# Side-chain preferences of a nanobody against platelet-activating factor acetylhydrolase IB subunit alpha2

The nanobody covered a largely helical surface of platelet-activating factor acetylhydrolase IB subunit alpha2, where charged and polar side chains surrounded a small hydrophobic patch and an acidic loop lay at one end. All structures and binding effects described here were computed rather than measured.

Target sequence: MSQGDSNPAAIPHAAEDIQGDDRWMSQHNRFVLDCKDKEPDVLFVGDSMVQLMQQYEIWRELFSPLHALNFGIGGDTTRHVLWRLKNGELENIKPKVIVVWVGTNNHENTAEEVAGGIEAIVQLINTRQPQV

Starting nanobody: QLQLVESGGGLVQAGGSMRLSCAASGSISDDYMGWHRQAPGKQRELVAAIEGKATLYDDSVKGRFTISRDNTKNTVYLQMNSLKVEDTAVYYCARHDDDTYNNNVYWGQGTQVTVSS

Folding the sequences together gives this model.
Amino acid sequence: MSQGDSNPAAIPHAAEDIQGDDRWMSQHNRFVLDCKDKEPDVLFVGDSMVQLMQQYEIWRELFSPLHALNFGIGGDTTRHVLWRLKNGELENIKPKVIVVWVGTNNHENTAEEVAGGIEAIVQLINTRQPQV
Amino acid sequence: QLQLVESGGGLVQAGGSMRLSCAASGSISDDYMGWHRQAPGKQRELVAAIEGKATLYDDSVKGRFTISRDNTKNTVYLQMNSLKVEDTAVYYCARHDDDTYNNNVYWGQGTQVTVSS
């Protein structure tokens, strides 16, 4: 078989709309609109660990002056982050630094699978954002 | 407690046009506003969104639908042209609360759009 096996943690996947109100996709769509409207020097992407950083004074003191964007969504796995980045959250922007913090929600994956998922995210970023 | 009221839905023949309005009870300024739709047996999905001057459209409606806003009337519009039977759905106006770092969404009651062949 010439096709390699895929790592389940590296397969892009949009979140299921469990509550029926499209809240995950709406957060993603807001981030896509931010990409069209803003010119960040730093981009953060990940799960609740990233999302919640915005509540702290250090975010306002250190990262807001850099026009940092925060693309954290609580509960996200490597698969969700990979999907979002492939589907618009890297369009139209040229950040100098991208910070990825994800993996704690990959409860169904081995450590090796999670590492492979993060590697896939890094490879995608290097391809679409070579300046980082 | 922001209230959103959709209007303008109804029955239209395929190829026709229709404009939906979403009136907000308070200022909508440059906030993220969106139109979603829910067809029978399907989940609610984004159709179009606007934040500031930036807009976003689902691929199935690009070139046919236009979202716009009039801040003096606190109203968001969805102009729908070249309507297809597949556009049949209940259309909902939505606003996202982005000042609490969470994902609260405020919905209108919905307005039915039915496109007949």
């Amino acid at each position: 078989m010439s096709q390699g096996d895929s790592n389940p943690a590296a397969i892009p996947h949009a979140a299921e709309d469990i509550q029926g109100d499209d809240r995950w996709m709406s957060q993603h769509n807001r981030f896509v609109l931010d990409c069209k409207d803003k010119e960040p020097d730093v981009l953060f992407v990940g799960d609740s660990m990233v999302q919640l950083m915005q509540q702290y004074e250090i975010w306002r003191e250190l990262f807001s002056p850099l026009h940092a964007l925060n693309f954290g969504i609580g509960g996200d796995t490597t698969r969700h982050v990979l999907w979002r980045l492939k589907n618009g959250e890297l369009e139209n922007i040229k950040p100098k630094v991208i910070v990825v913090w994800v993996g704690t929600n990959n409860h169904e994956n081995t450590a090796e699978e999670v590492a492979g998922g993060i590697e896939a995210i890094v490879q995608l970023i290097n391809t679409r954002q070579p300046q980082v | 407690q922001l209230q959103l009221v959709e209007s303008g839905g109804g029955l239209v023949q395929a190829g026709g046009s229709m404009r939906l309005s979403c009136a907000a009870s308070g200022s909508i300024s440059d906030d993220y506003m969106g139109w979603h739709r829910q067809a029978p047996g399907k989940q609610r999905e984004l159709v179009a969104a606007i934040e500031g001057k930036a807009t976003l459209y689902d691929d199935s409606v690009k070139g046919r639908f236009t979202i716009s806003r009039d801040n003096t009337k606190n109203t968001v519009y969805l102009q729908m042209n070249s309507l297809k039977v597949e556009d049949t759905a209940v259309y909902y106006c939505a606003r996202h609360d982005d000042d609490t770092y969470n994902n609260n969404v405020y919905w209108g009651q919905g307005t039915q759009v039915t496109v007949s062949s």

Numbering ran sequentially along each chain, without an antibody scheme. Each step altered the best nanobody so far, called the reference. Replaced residues always belonged to the binder, and the residues they touched to the target.

## CDR2 and the helix face

The first step combined A to M at position 49 with I to Y at position 50, where both residues had grazed target L33. Predicted binding was far weaker. No reliable pose emerged, so contacts could not explain the loss.

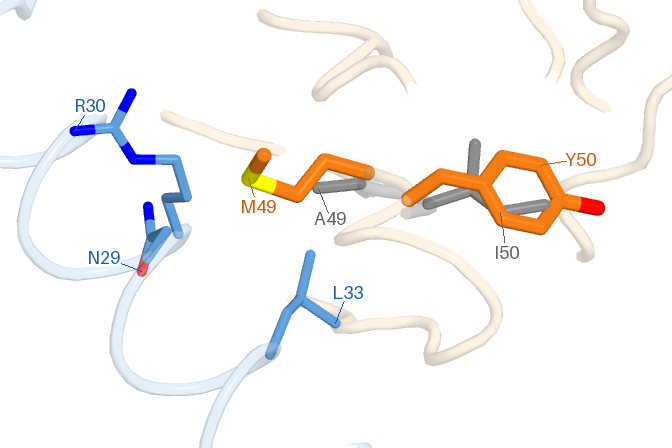
A to M at position 49 and I to Y at position 50, overlaid on the reference pose, with old side chains gray, new ones orange and target N29, R30 and L33 blue. Throughout, dashed lines are the polar contacts of just the one model drawn; the text follows the consensus of the predictions, so the two can differ.

Step 2 paired E to Y at position 51 with V to I at position 105. The glutamate had rested on L33 near the like-charged D34, while the valine brushed R23. Predicted affinity was higher, and the variant became the reference. The tyrosine lay against R30, L33 and D34, and the isoleucine against R23. Relief of repulsion and fuller packing probably helped, although neither replacement was tested alone.

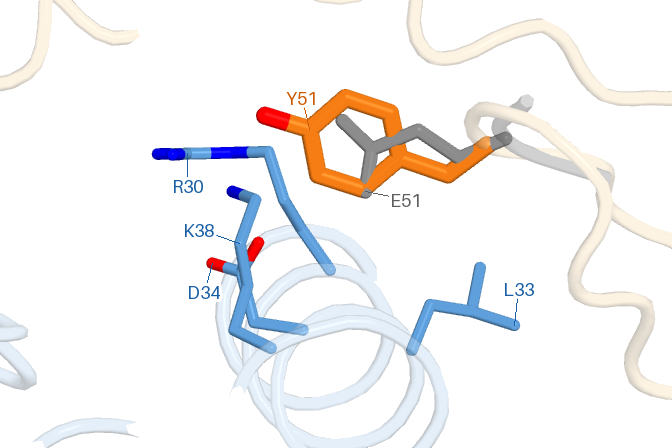
E to Y at position 51, with target R30, L33, D34 and K38.

Step 3 introduced Y to E at position 32 and N to H at position 103. The tyrosine had contacted R30 and L33; the asparagine had touched Q27 and made a backbone hydrogen bond with R23. A large predicted loss followed. These contacts persisted and the glutamate added a salt bridge to R30, so the cause was unclear, though lost aromatic surface may have mattered.

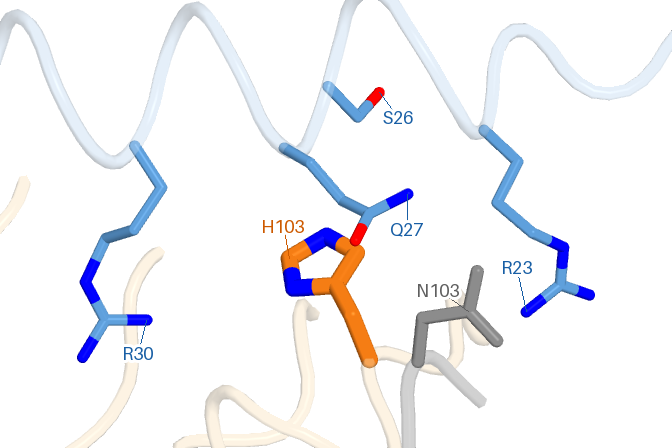
N to H at position 103, with target R23, S26, Q27 and R30.

Step 4, G to N at position 52, replaced a residue without a steady partner. Predicted affinity was essentially unchanged, and the reference stood. The asparagine only skimmed D34, D37 and K38, perhaps too lightly to count.

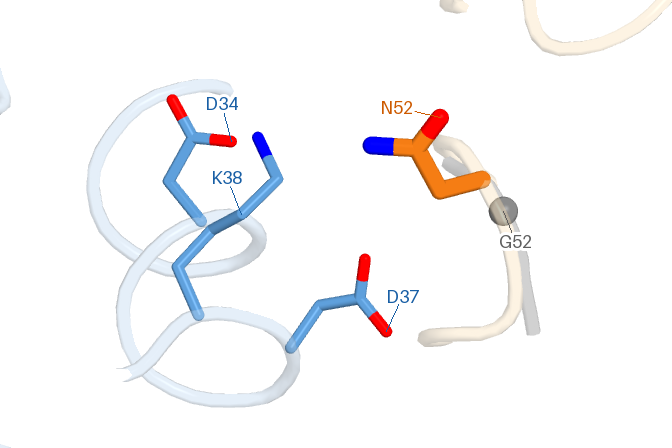
G to N at position 52, with target D34, D37 and K38.

## CDR3 and the neighbouring loops

Step 5 joined T to H at position 100 with I to W at position 105. The threonine had hydrogen-bonded to Q54, and the isoleucine had leaned on R23. Predicted affinity was much lower. The complex could not be modelled with confidence, leaving the cause unresolved.

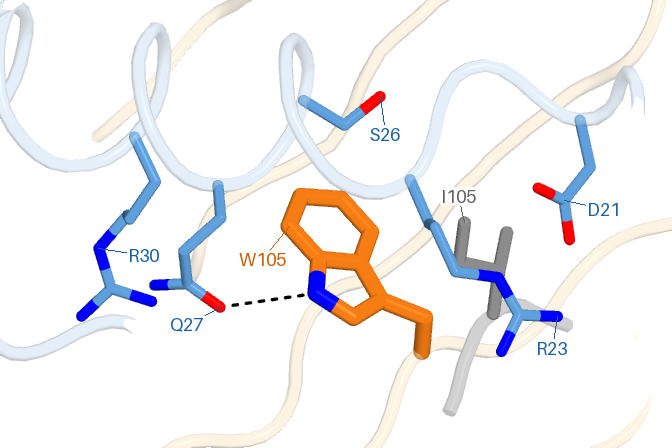
I to W at position 105, with target D21, R23, S26, Q27 and R30.

Step 6 made the replacement H to W at position 96, where histidine had rested against S26. Predicted binding was stronger, and the tryptophan was carried forward. It spanned S26, N29 and R30, and this wider coverage apparently outweighed contacts lost elsewhere with target D21 and R23.

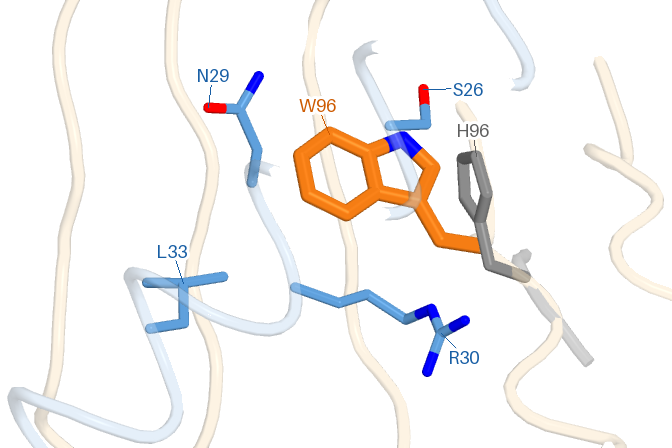
H to W at position 96, with target S26, N29, R30 and L33.

In step 7, Y to V at position 32 accompanied I to L at position 50. The tyrosine had covered R30, L33 and D34, hydrogen-bonding to the last, while the isoleucine grazed L33. The pair was expected to reduce affinity sharply. Valine reached only R30, leucine had no steady partner, and binder W96 lost its packing against N29 and R30, suggesting that the tyrosine might have supported it.

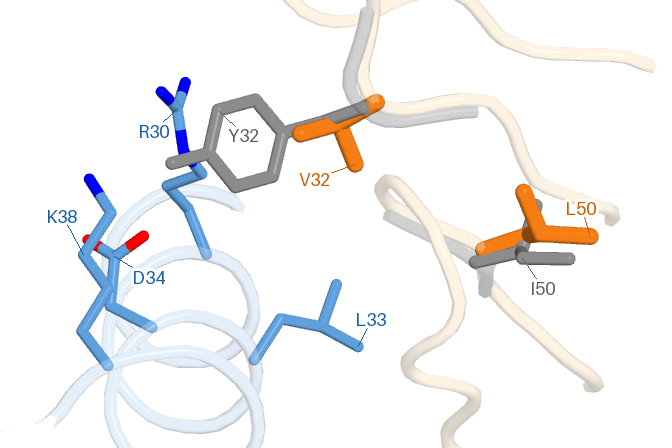
Y to V at position 32 and I to L at position 50, with target R30, L33, D34 and K38.

Step 8 combined G to N at position 52 with N to L at position 103. The glycine had just reached D37, and the original asparagine had contacted R23 and Q27. The result was a predicted gain, and both replacements entered the reference. Binder N52 met D37 with a hydrogen bond, while L103 lay on S26 and Q27 and formed a backbone hydrogen bond with R23. The neutral step 4 pointed toward the leucine, but the reference had since changed, so credit remained uncertain.

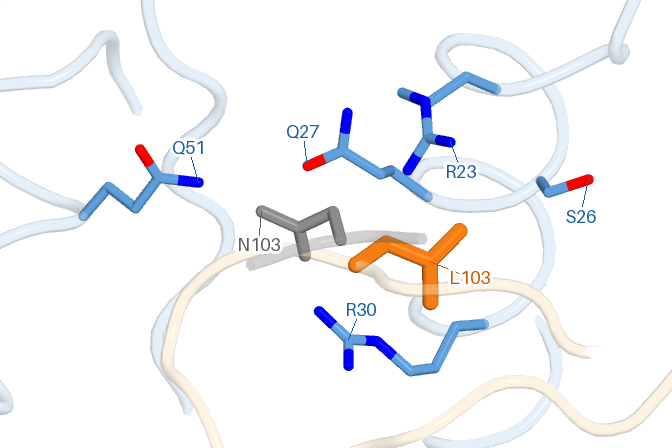
N to L at position 103, with target R23, S26, Q27, R30 and Q51.

## Around the hydrophobic patch

Step 9 tested A to N at position 49, where alanine had lightly touched L33. Predicted binding was weaker. The asparagine merely brushed N29, R30 and L33, and binder L46 lost a backbone hydrogen bond with D22. Together with step 1, this suggested little room for larger residues.

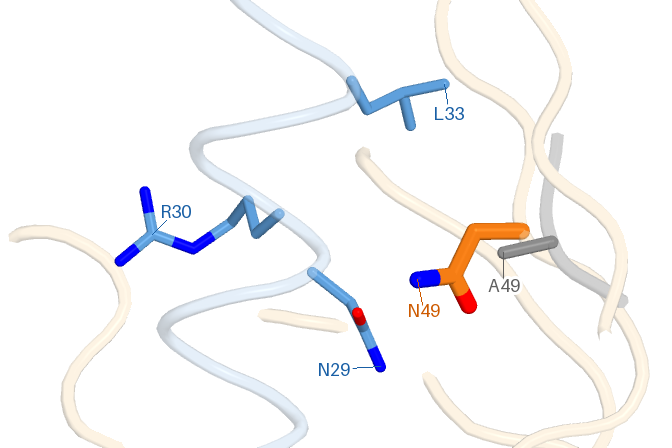
A to N at position 49, with target N29, R30 and L33.

Step 10, T to V at position 55, altered a residue in glancing contact with L33 and K36. Predicted binding stayed level, and threonine was kept. Valine made the same faint contacts, implying that the hydroxyl contributed little.

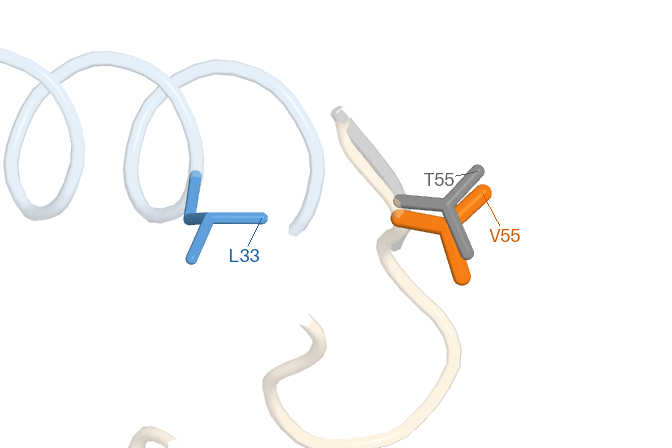
T to V at position 55, with target L33.

Step 11 brought L to Y at position 56 and N to K at position 102. The leucine had nestled against N29, V32 and L33, whereas the asparagine had no stable contact. The predicted loss was large. Tyrosine retained only N29 and lysine found no partner, making lost hydrophobic packing a plausible cause.

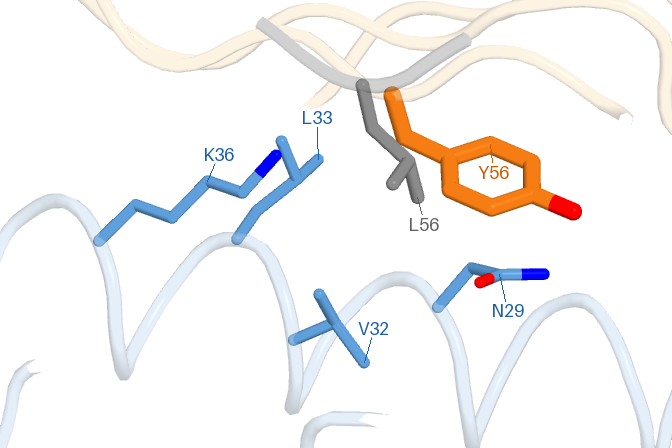
L to Y at position 56, with target N29, V32, L33 and K36.

In step 12, N to E at position 52 replaced a residue hydrogen-bonded to D37. Predicted affinity hardly moved, and the reference was retained. Glutamate still touched D37 but lacked the bond, which therefore seemed dispensable.

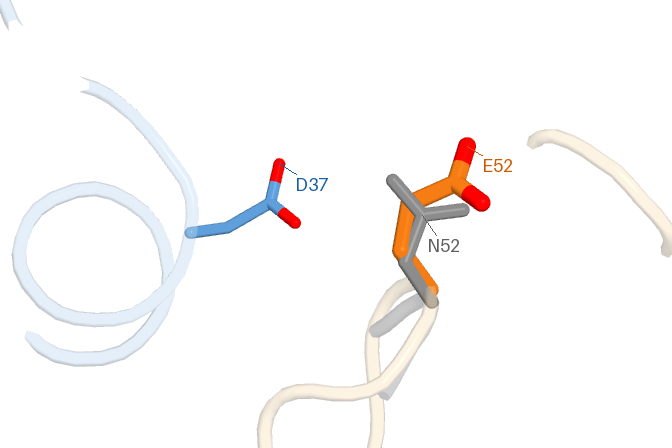
N to E at position 52, with target D37.

## The middle and end of the helix

Step 13 was W to S at position 96, where the ring had covered S26, N29 and R30. Predicted binding was far weaker. Serine hydrogen-bonded to R30, but one polar contact apparently could not replace broad packing.

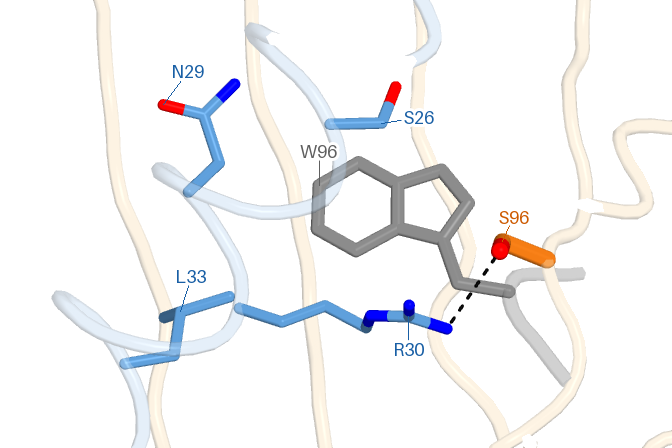
W to S at position 96, with target S26, N29, R30 and L33.

Step 14 applied L to Y at position 56 alone, again replacing the leucine on N29, V32 and L33. Predicted affinity was much lower. Tyrosine only grazed N29, L33 and K36, so this replacement sufficed for a large loss, probably because the rigid ring fitted the patch poorly.

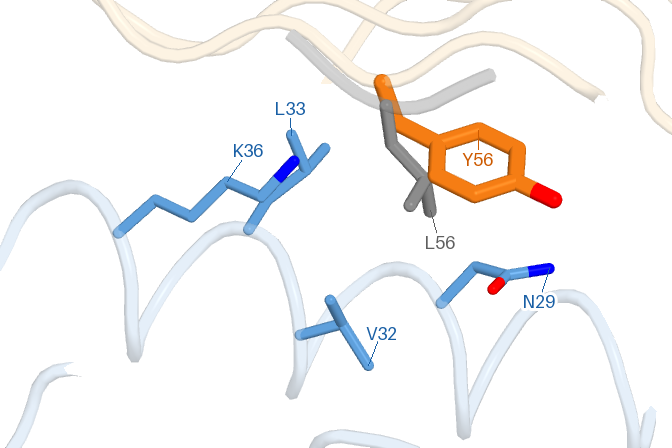
L to Y at position 56, beside target N29, V32, L33 and K36.

Step 15 coupled Y to M at position 32 with N to S at position 104. The tyrosine had engaged R30, L33 and D34, and the asparagine had skimmed R23. The pair was expected to reduce affinity. Serine still skimmed R23, while methionine kept R30 and L33 but lost both packing and hydrogen bonding with D34, the likelier source of the decline.

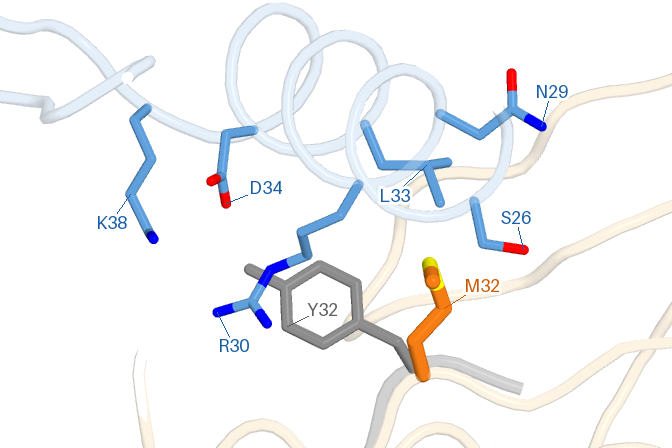
Y to M at position 32, with target S26, N29, R30, L33, D34 and K38.

Step 16 combined N to R at position 52 with A to F at position 54, whose residues had contacted D37 and K36, respectively. Predicted binding was about the same, and neither replacement was kept. Arginine formed a salt bridge with D37, and phenylalanine covered K36 and D37; solvent exposure may have limited the value of both.

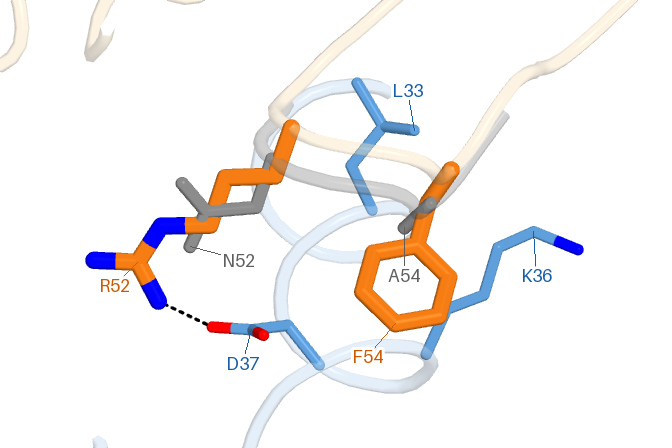
N to R at position 52 and A to F at position 54, with target L33, K36 and D37.

## The interface as a whole

The best design was the reference established in step 8, carrying Y51, N52, W96, L103 and I105. Its interface was confidently modelled, and its predicted affinity was far higher than that of the start.

Final nanobody: QLQLVESGGGLVQAGGSMRLSCAASGSISDDYMGWHRQAPGKQRELVAAIYNKATLYDDSVKGRFTISRDNTKNTVYLQMNSLKVEDTAVYYCARWDDDTYNLNIYWGQGTQVTVSS

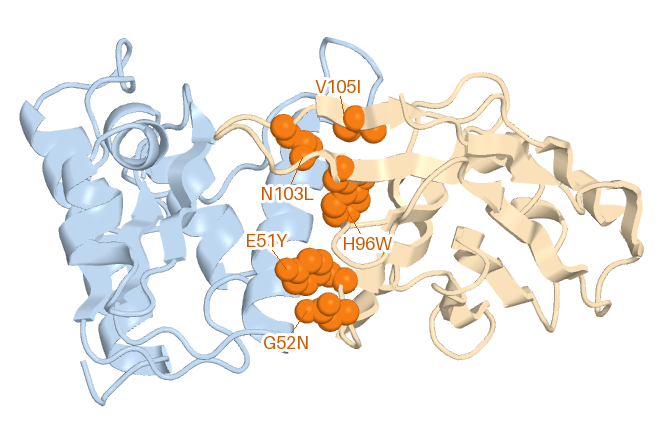
The final complex, with the target pale blue, the binder pale orange and side chains differing from the start as orange spheres.

The predictions favored broad, well-fitted packing along the target helix from S26 to D37. On the binder, this meant tryptophan at position 96 and leucine at 56, with paired replacements also supporting tyrosines at 32 and 51 and leucine at 103. Binder framework residues H36, Q43, L46 and W107 contacted the acidic loop, and Y101 reached target Q51 and Q55, but none was varied.

Binder positions 52, 54 and 55 tolerated the alternatives tried. The predictions disfavored enlarging position 49, shrinking 96, placing tyrosine at 56 and, less certainly, removing the ring at 32 or leaving an acid at 51 near target D34. Although this surface was rich in charge, added salt bridges did not compensate for lost packing.